# Changing a minibinder against an XRE family regulator, one side chain at a time

The most distinctive residue at this site is a helical alanine, a lone methyl group with the starting binder's aromatic rings gathered around it. It belongs to an XRE family DNA-binding transcriptional regulator from Bacillales.

Target sequence: MVSYEKLRSLLESRGISFRTLRKEVGITSNVAANLNNDRPVSIERLAEICLYLDVPIEAVVEVLPKESD

Starting minibinder, 76 residues: SNNEIEITATLITKAGEKHEVTVIAAKGDMAKFEKFQSEVLAIKDVVSIKVTHKGETWNFNGDVELALDFSRDQIQ

Predicted structure:
Amino acid sequence: MVSYEKLRSLLESRGISFRTLRKEVGITSNVAANLNNDRPVSIERLAEICLYLDVPIEAVVEVLPKESD
Amino acid sequence: SNNEIEITATLITKAGEKHEVTVIAAKGDMAKFEKFQSEVLAIKDVVSIKVTHKGETWNFNGDVELALDFSRDQIQ
Repeated sequence: MVSYEKLRSLLESRGISFRTLRKEVGITSNVAANLNNDRPVSIERLAEICLYLDVPIEAVVEVLPKESD
Repeated sequence: SNNEIEITATLITKAGEKHEVTVIAAKGDMAKFEKFQSEVLAIKDVVSIKVTHKGETWNFNGDVELALDFSRDQIQ
């Protein structure tokens, strides 16, 4: 599973709202909603966001192991 | 029955009041969306807004504008 909590924390620390991110990067409301709810987003959208923020992909997404019994 | 889109916004204000606003509109019925938008925007000091569509709920925290943009995209 994937988490975008790192992205949300990074945006908060830089004082960047999702409104600003949408305006400057051009992502749709559906993409922004998915990022805010840890739902699937294409790698191309993540790349655009990373280029805008000047960070590597690992700064915005975390891959979490699924626990199994 | 019909092919209308149903969207419910659930809003919590700073004072803890809960408001629900619902729209049922055919795709492209922007007049109904605009009425829904006006009703949502009339609620002040919103700290939490969630949008329910097709049995799923999206959390937008206090970002009412994003919640409305998301809702518009489902009807438009």

All structures and outcomes here are computed predictions, and none has been checked by experiment.

That alanine is target A33, and the binder meets it with W58 on strand 4, F60 in the following loop and F70 on helix 2. Nearby, the target offers polar S29, N30, N36 and N37 and positively charged R19, R22 and R39. Each variant is compared with its parent, the best design up to that point.

## F70L

Binding after F70L is predicted to be weaker. In the parent, the F70 ring rests against target N30 and A33, while the leucine variant has no reliable placement on the target. Leucine is hydrophobic too, so the likely loss is the ring's reach and flat face. F70 stays.

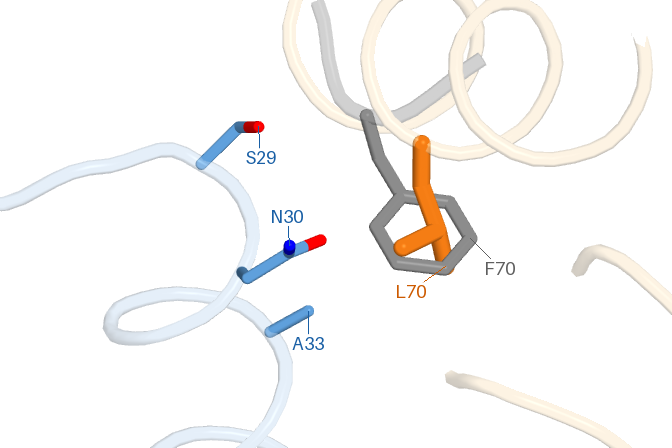
F70L, with the old side chain in gray, the new one in orange and target S29, N30 and A33 in blue. Throughout, dashed lines are the polar contacts of just the one model drawn; the description keeps to bonds found in a majority of the models.

## F60A

If the binder takes on F60A, its engagement with the target will likely be impaired. Loop residue F60 covers part of target A33, and cutting it back to a methyl leaves the binding mode uncertain. Alanine probably cannot span the distance to so small a partner. The change is dropped.

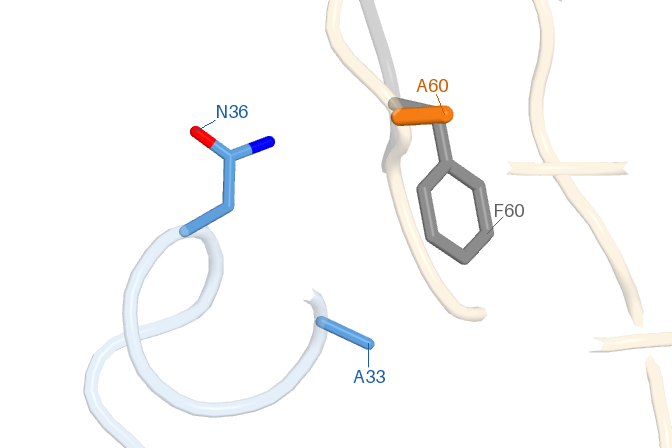
F60A laid onto the parent's pose, beside target A33 and N36.

## L66W

On this prediction, L66W would make binding much stronger. From helix 2, leucine contacts target R22, S29 and A32. Tryptophan keeps S29 and A32, extends to F18, A33 and N36, and hydrogen bonds to the S29 backbone.

The indole seems to suit this spot in two ways: its broad surface fills space that leucine leaves open, and its NH can donate to a backbone carbonyl. This variant becomes the parent.

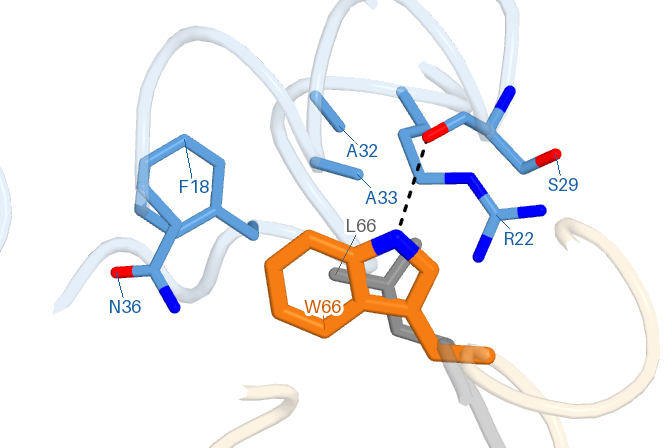
L66W among target F18, R22, S29, A32, A33 and N36.

## F70M

A quick look at the F70M prediction: it seems to hurt binding. Where phenylalanine lies against target N30 and A33, methionine only grazes them and S29. Binder Q74 also loses its hydrogen bond to N30. As with leucine, a nonaromatic chain looks like a poor substitute for the ring, and F70 is kept.

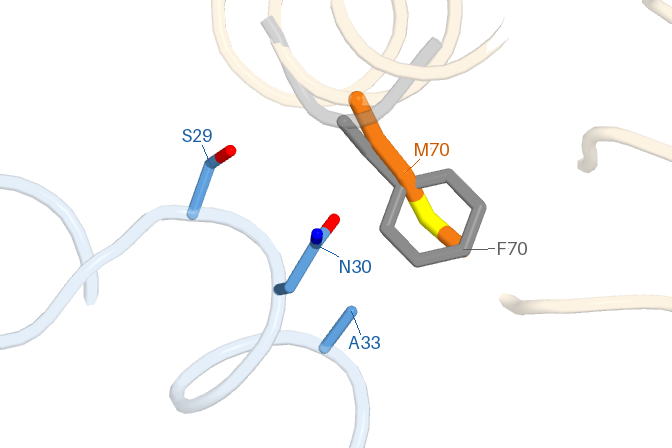
F70M beside target S29, N30 and A33.

## E65D

Carrying E65D, the binder forms a modelled interaction that roughly matches the parent's. Either acid at this helix 2 position makes a salt bridge with target R19, whose long, flexible side chain can presumably accommodate the shorter partner. The parent keeps E65.

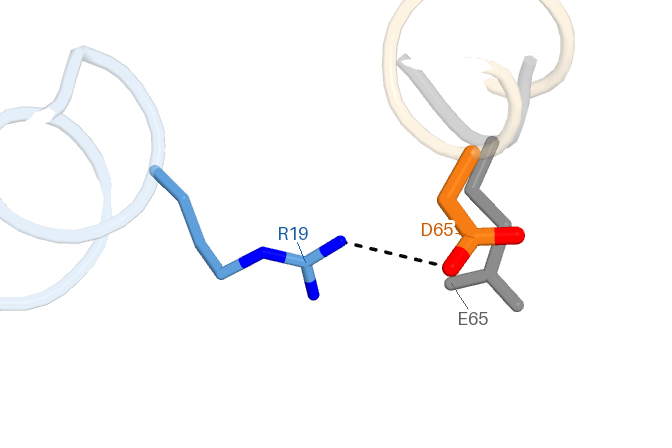
E65D with target R19.

## T57F

With T57F as the change, predicted affinity falls sharply. T57, on strand 4, has a backbone hydrogen bond with target R39, and the variant no longer settles into a dependable pose.

That contact alone doesn't explain the loss, since phenylalanine has the same backbone. The bulky ring may disturb how the strand sits, but that is a guess. T57 stays.

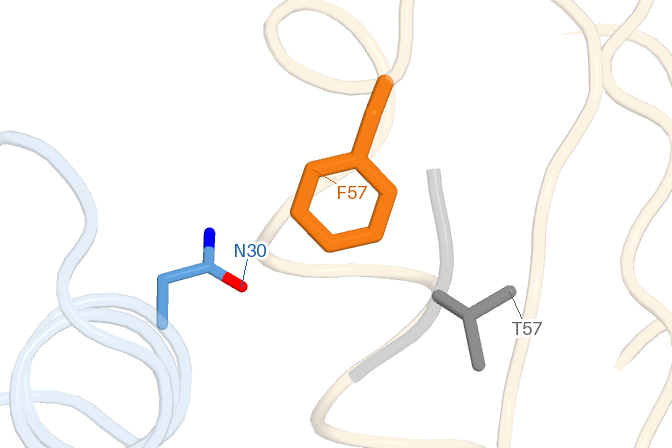
T57F laid onto the parent's pose, with target N30.

## D73A

Binding after D73A is expected to be about the same. D73, on helix 2, hydrogen bonds to target S29, whereas alanine merely brushes N30. The bond may be worth little overall because a carboxylate must give up water to form it. The parent is unchanged.

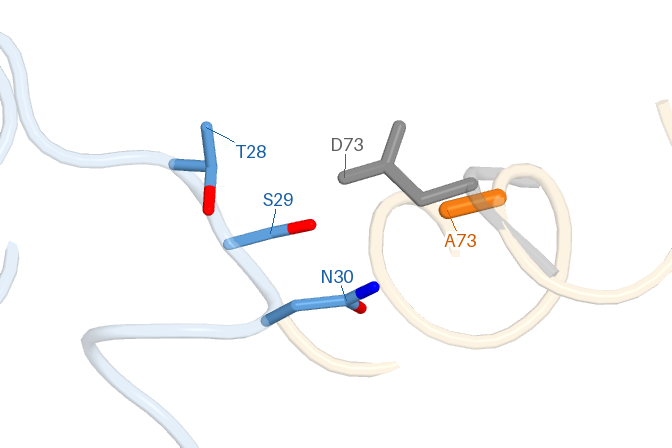
D73A near target T28, S29 and N30.

## Q74E

If the binder takes on Q74E, its engagement will likely be preserved. Glutamine and glutamate both hydrogen bond from helix 2 to target N30, whose amide can donate to either. The added charge brings no evident benefit, so Q74 remains.

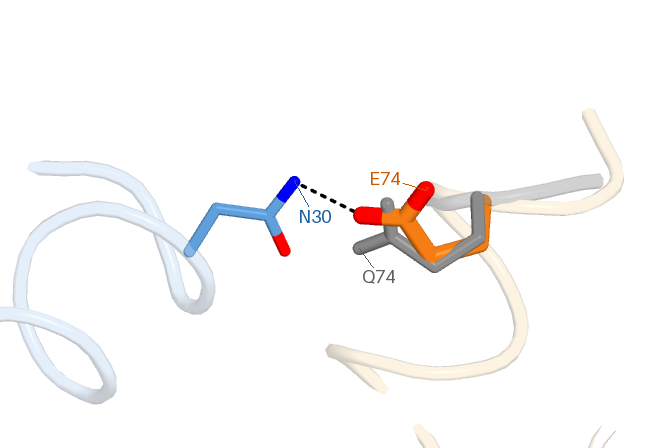
Q74E with target N30.

## Q74H

On this prediction, Q74H would make little difference to binding. Histidine gives up the hydrogen bond to target N30 and keeps only a glancing contact. Together with Q74E, this suggests the bond is dispensable. The change is not carried forward.

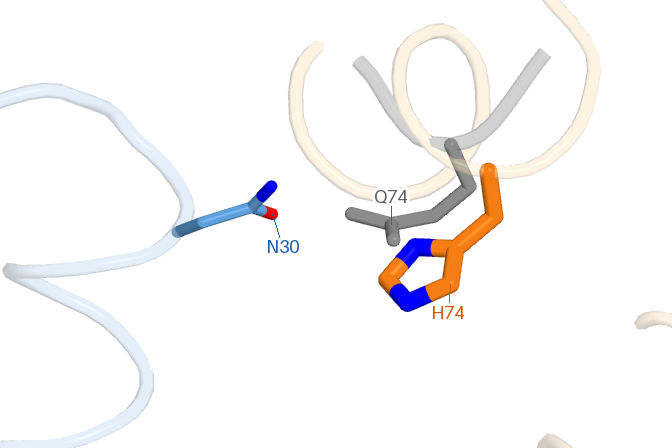
Q74H with target N30.

## W58E

The short version on W58E: it seems to hurt predicted binding badly. In the parent, W58 lies across target A33, N37 and R39 and hydrogen bonds to N34. With glutamate, no trustworthy bound arrangement emerges.

An acid near R39 might sound attractive, but it apparently cannot replace the indole's broad surface and hydrogen bond donor. W58 stays.

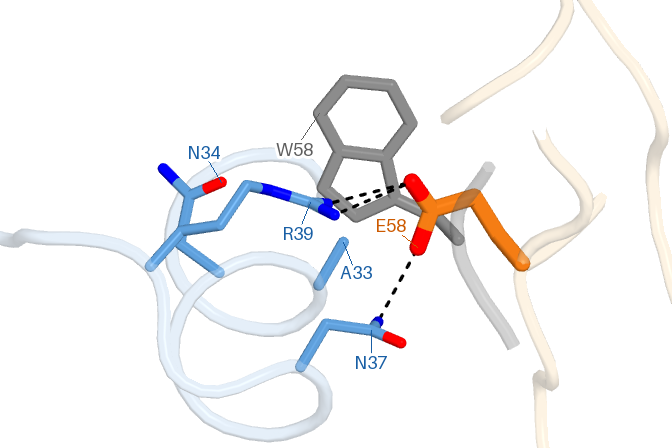
W58E among target A33, N34, N37 and R39.

## E56A

Carrying E56A, the binder is predicted to hold the target about as well as the parent does. E56, on strand 4, leans on target R39 and forms a salt bridge with it, while alanine hardly reaches it. Ion pairs often contribute little when water competes for both partners, which may apply here. The parent keeps E56.

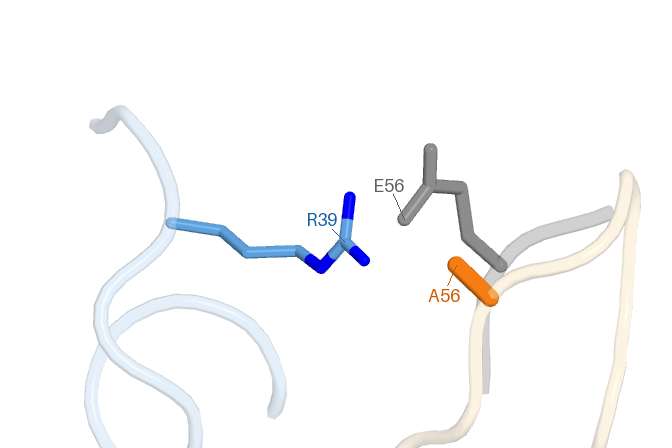
E56A with target R39.

## D69Y

When D69Y modifies the binder, its computed affinity falls. The salt bridge from this helix 2 aspartate to target R22 disappears, and tyrosine only skims R22 and S29. The ring seems to gain too little packing to compensate, though this variant cannot separate lost charge from added bulk. D69 is retained.

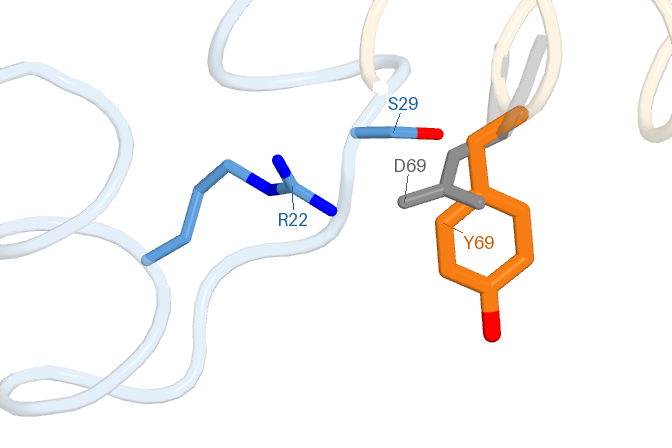
D69Y beside target R22 and S29.

## E65P

Binding after E65P is predicted to stay roughly level. Proline loses the salt bridge to target R19 and scarcely contacts it, so that pair looks optional. Proline often disrupts helices, but may be tolerated here because it falls near the start of helix 2. The parent stands.

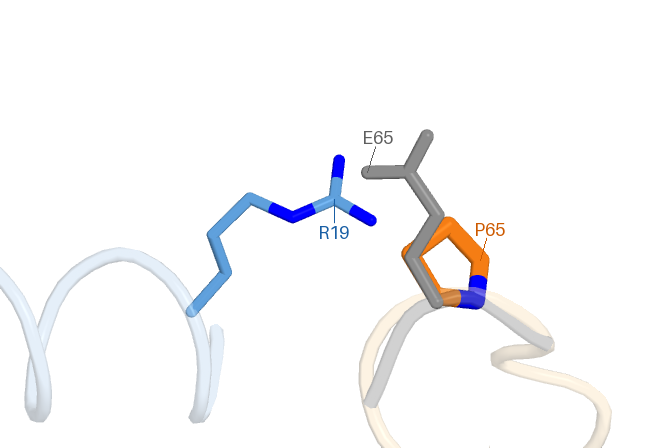
E65P with target R19.

## F60N

If the binder takes on F60N, its engagement will likely be severely impaired. The ring against target A33 is gone, and the binder's position becomes uncertain. Both alanine and asparagine remove nonpolar surface, and a polar amide may be especially costly to bury against a methyl group. F60 stays.

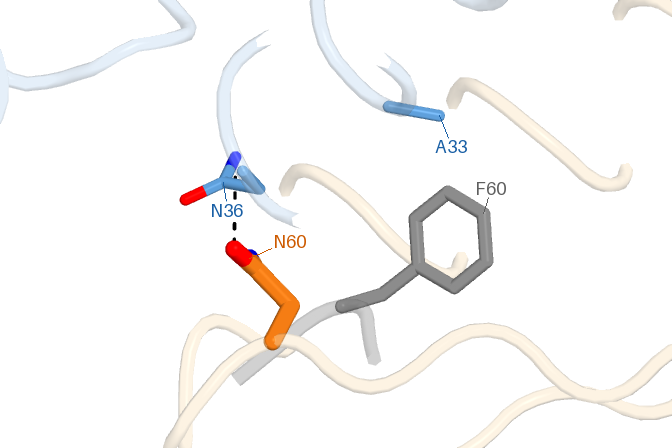
F60N beside target A33 and N36.

## D73N

On this prediction, D73N would make binding stronger. Aspartate hydrogen bonds to target S29, while asparagine bonds to both S29 and N30. Binder D69 also gains a hydrogen bond and close contact with S29.

Since alanine is neutral here, removing the charge is probably not enough. The benefit more plausibly comes from an amide that can both donate and accept. The parent now carries L66W/D73N.

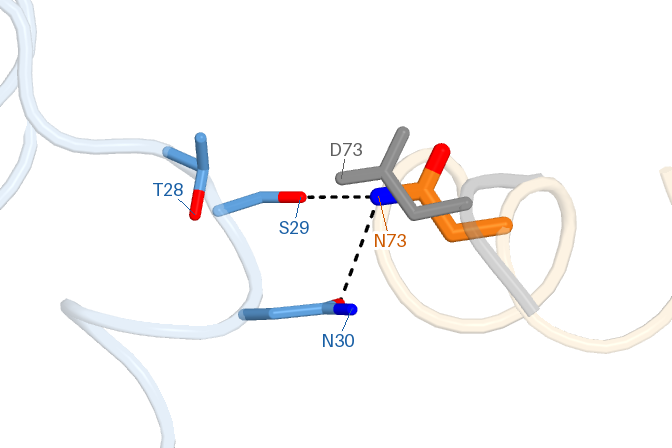
D73N near target T28, S29 and N30.

## F70W

A quick read of the F70W prediction: it seems to help binding. Tryptophan sits against target N30 and A33 just as phenylalanine does, and binder E56 loses its packing against target R39.

Those contacts don't explain the gain by themselves. A larger ring may cover the same patch more fully, which would also fit the losses with leucine and methionine. The parent becomes L66W/F70W/D73N.

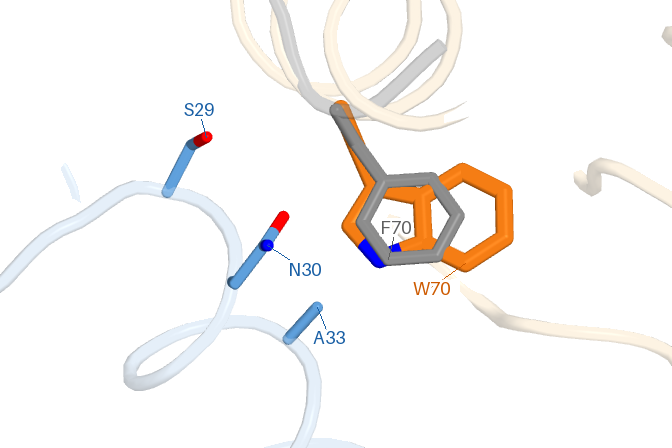
F70W beside target S29, N30 and A33.

## W66L

Carrying W66L, the binder forms a far weaker predicted interaction than the parent. Leucine retains target R22, S29 and A32 but loses F18, A33, N36 and the bond to the S29 backbone.

Elsewhere, binder N59 and N61 lose their hydrogen bonds to target N36, and target R22 swaps its salt bridge from binder D69 to D63. The indole thus appears to support its neighbours' contacts too, even with W70 and N73 present. W66 stays.

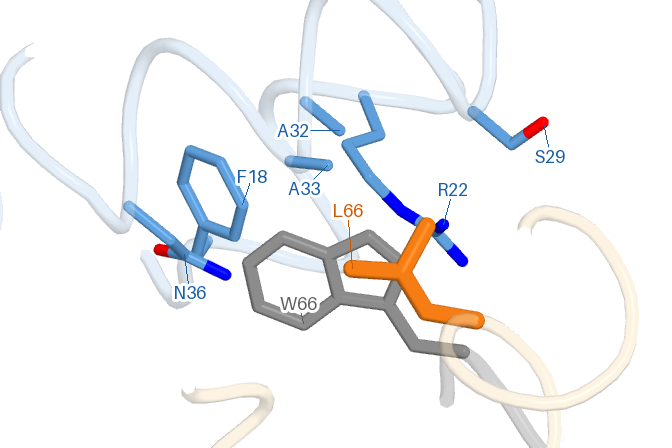
W66L among target F18, R22, S29, A32, A33 and N36.

## L66W/F70W/D73N

The best design overall carries L66W/F70W/D73N. It is predicted to bind far better than the starting design, and its interface is modelled with confidence.

Final sequence: SNNEIEITATLITKAGEKHEVTVIAAKGDMAKFEKFQSEVLAIKDVVSIKVTHKGETWNFNGDVEWALDWSRNQIQ

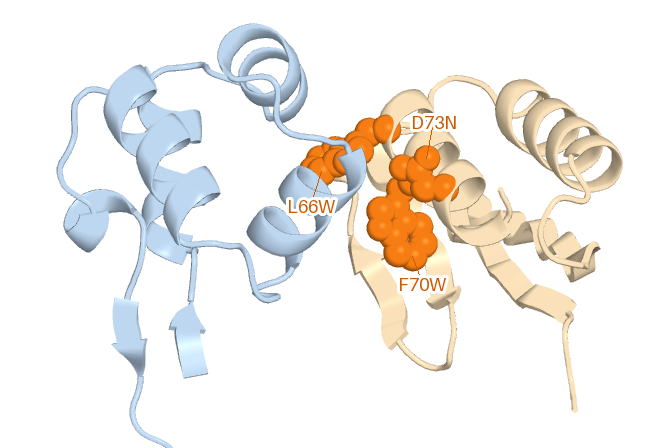
The final complex, with the target in pale blue, the binder in pale orange and the L66W/F70W/D73N side chains as orange spheres.

## What this target wants

The predictions favor an aromatic cluster around target A33. Binder W66 has the clearest support, reaching toward target F18 while bonding to the S29 backbone. W58 and F60 complete the cluster along with position 70, where tryptophan does best among the residues tried.

Beside that cluster, they favor a neutral amide at binder position 73 for target S29 and N30, and keeping D69 opposite target R22. Binder positions 56, 65 and 74 look forgiving, as each can individually lose its polar contact at little predicted cost.

The changes to avoid, on these predictions, are replacing the cluster's rings with small, aliphatic or polar side chains, and adding rings indiscriminately, as in T57F and D69Y. Extra bulk is favored where it lies closely against the surface around target A33.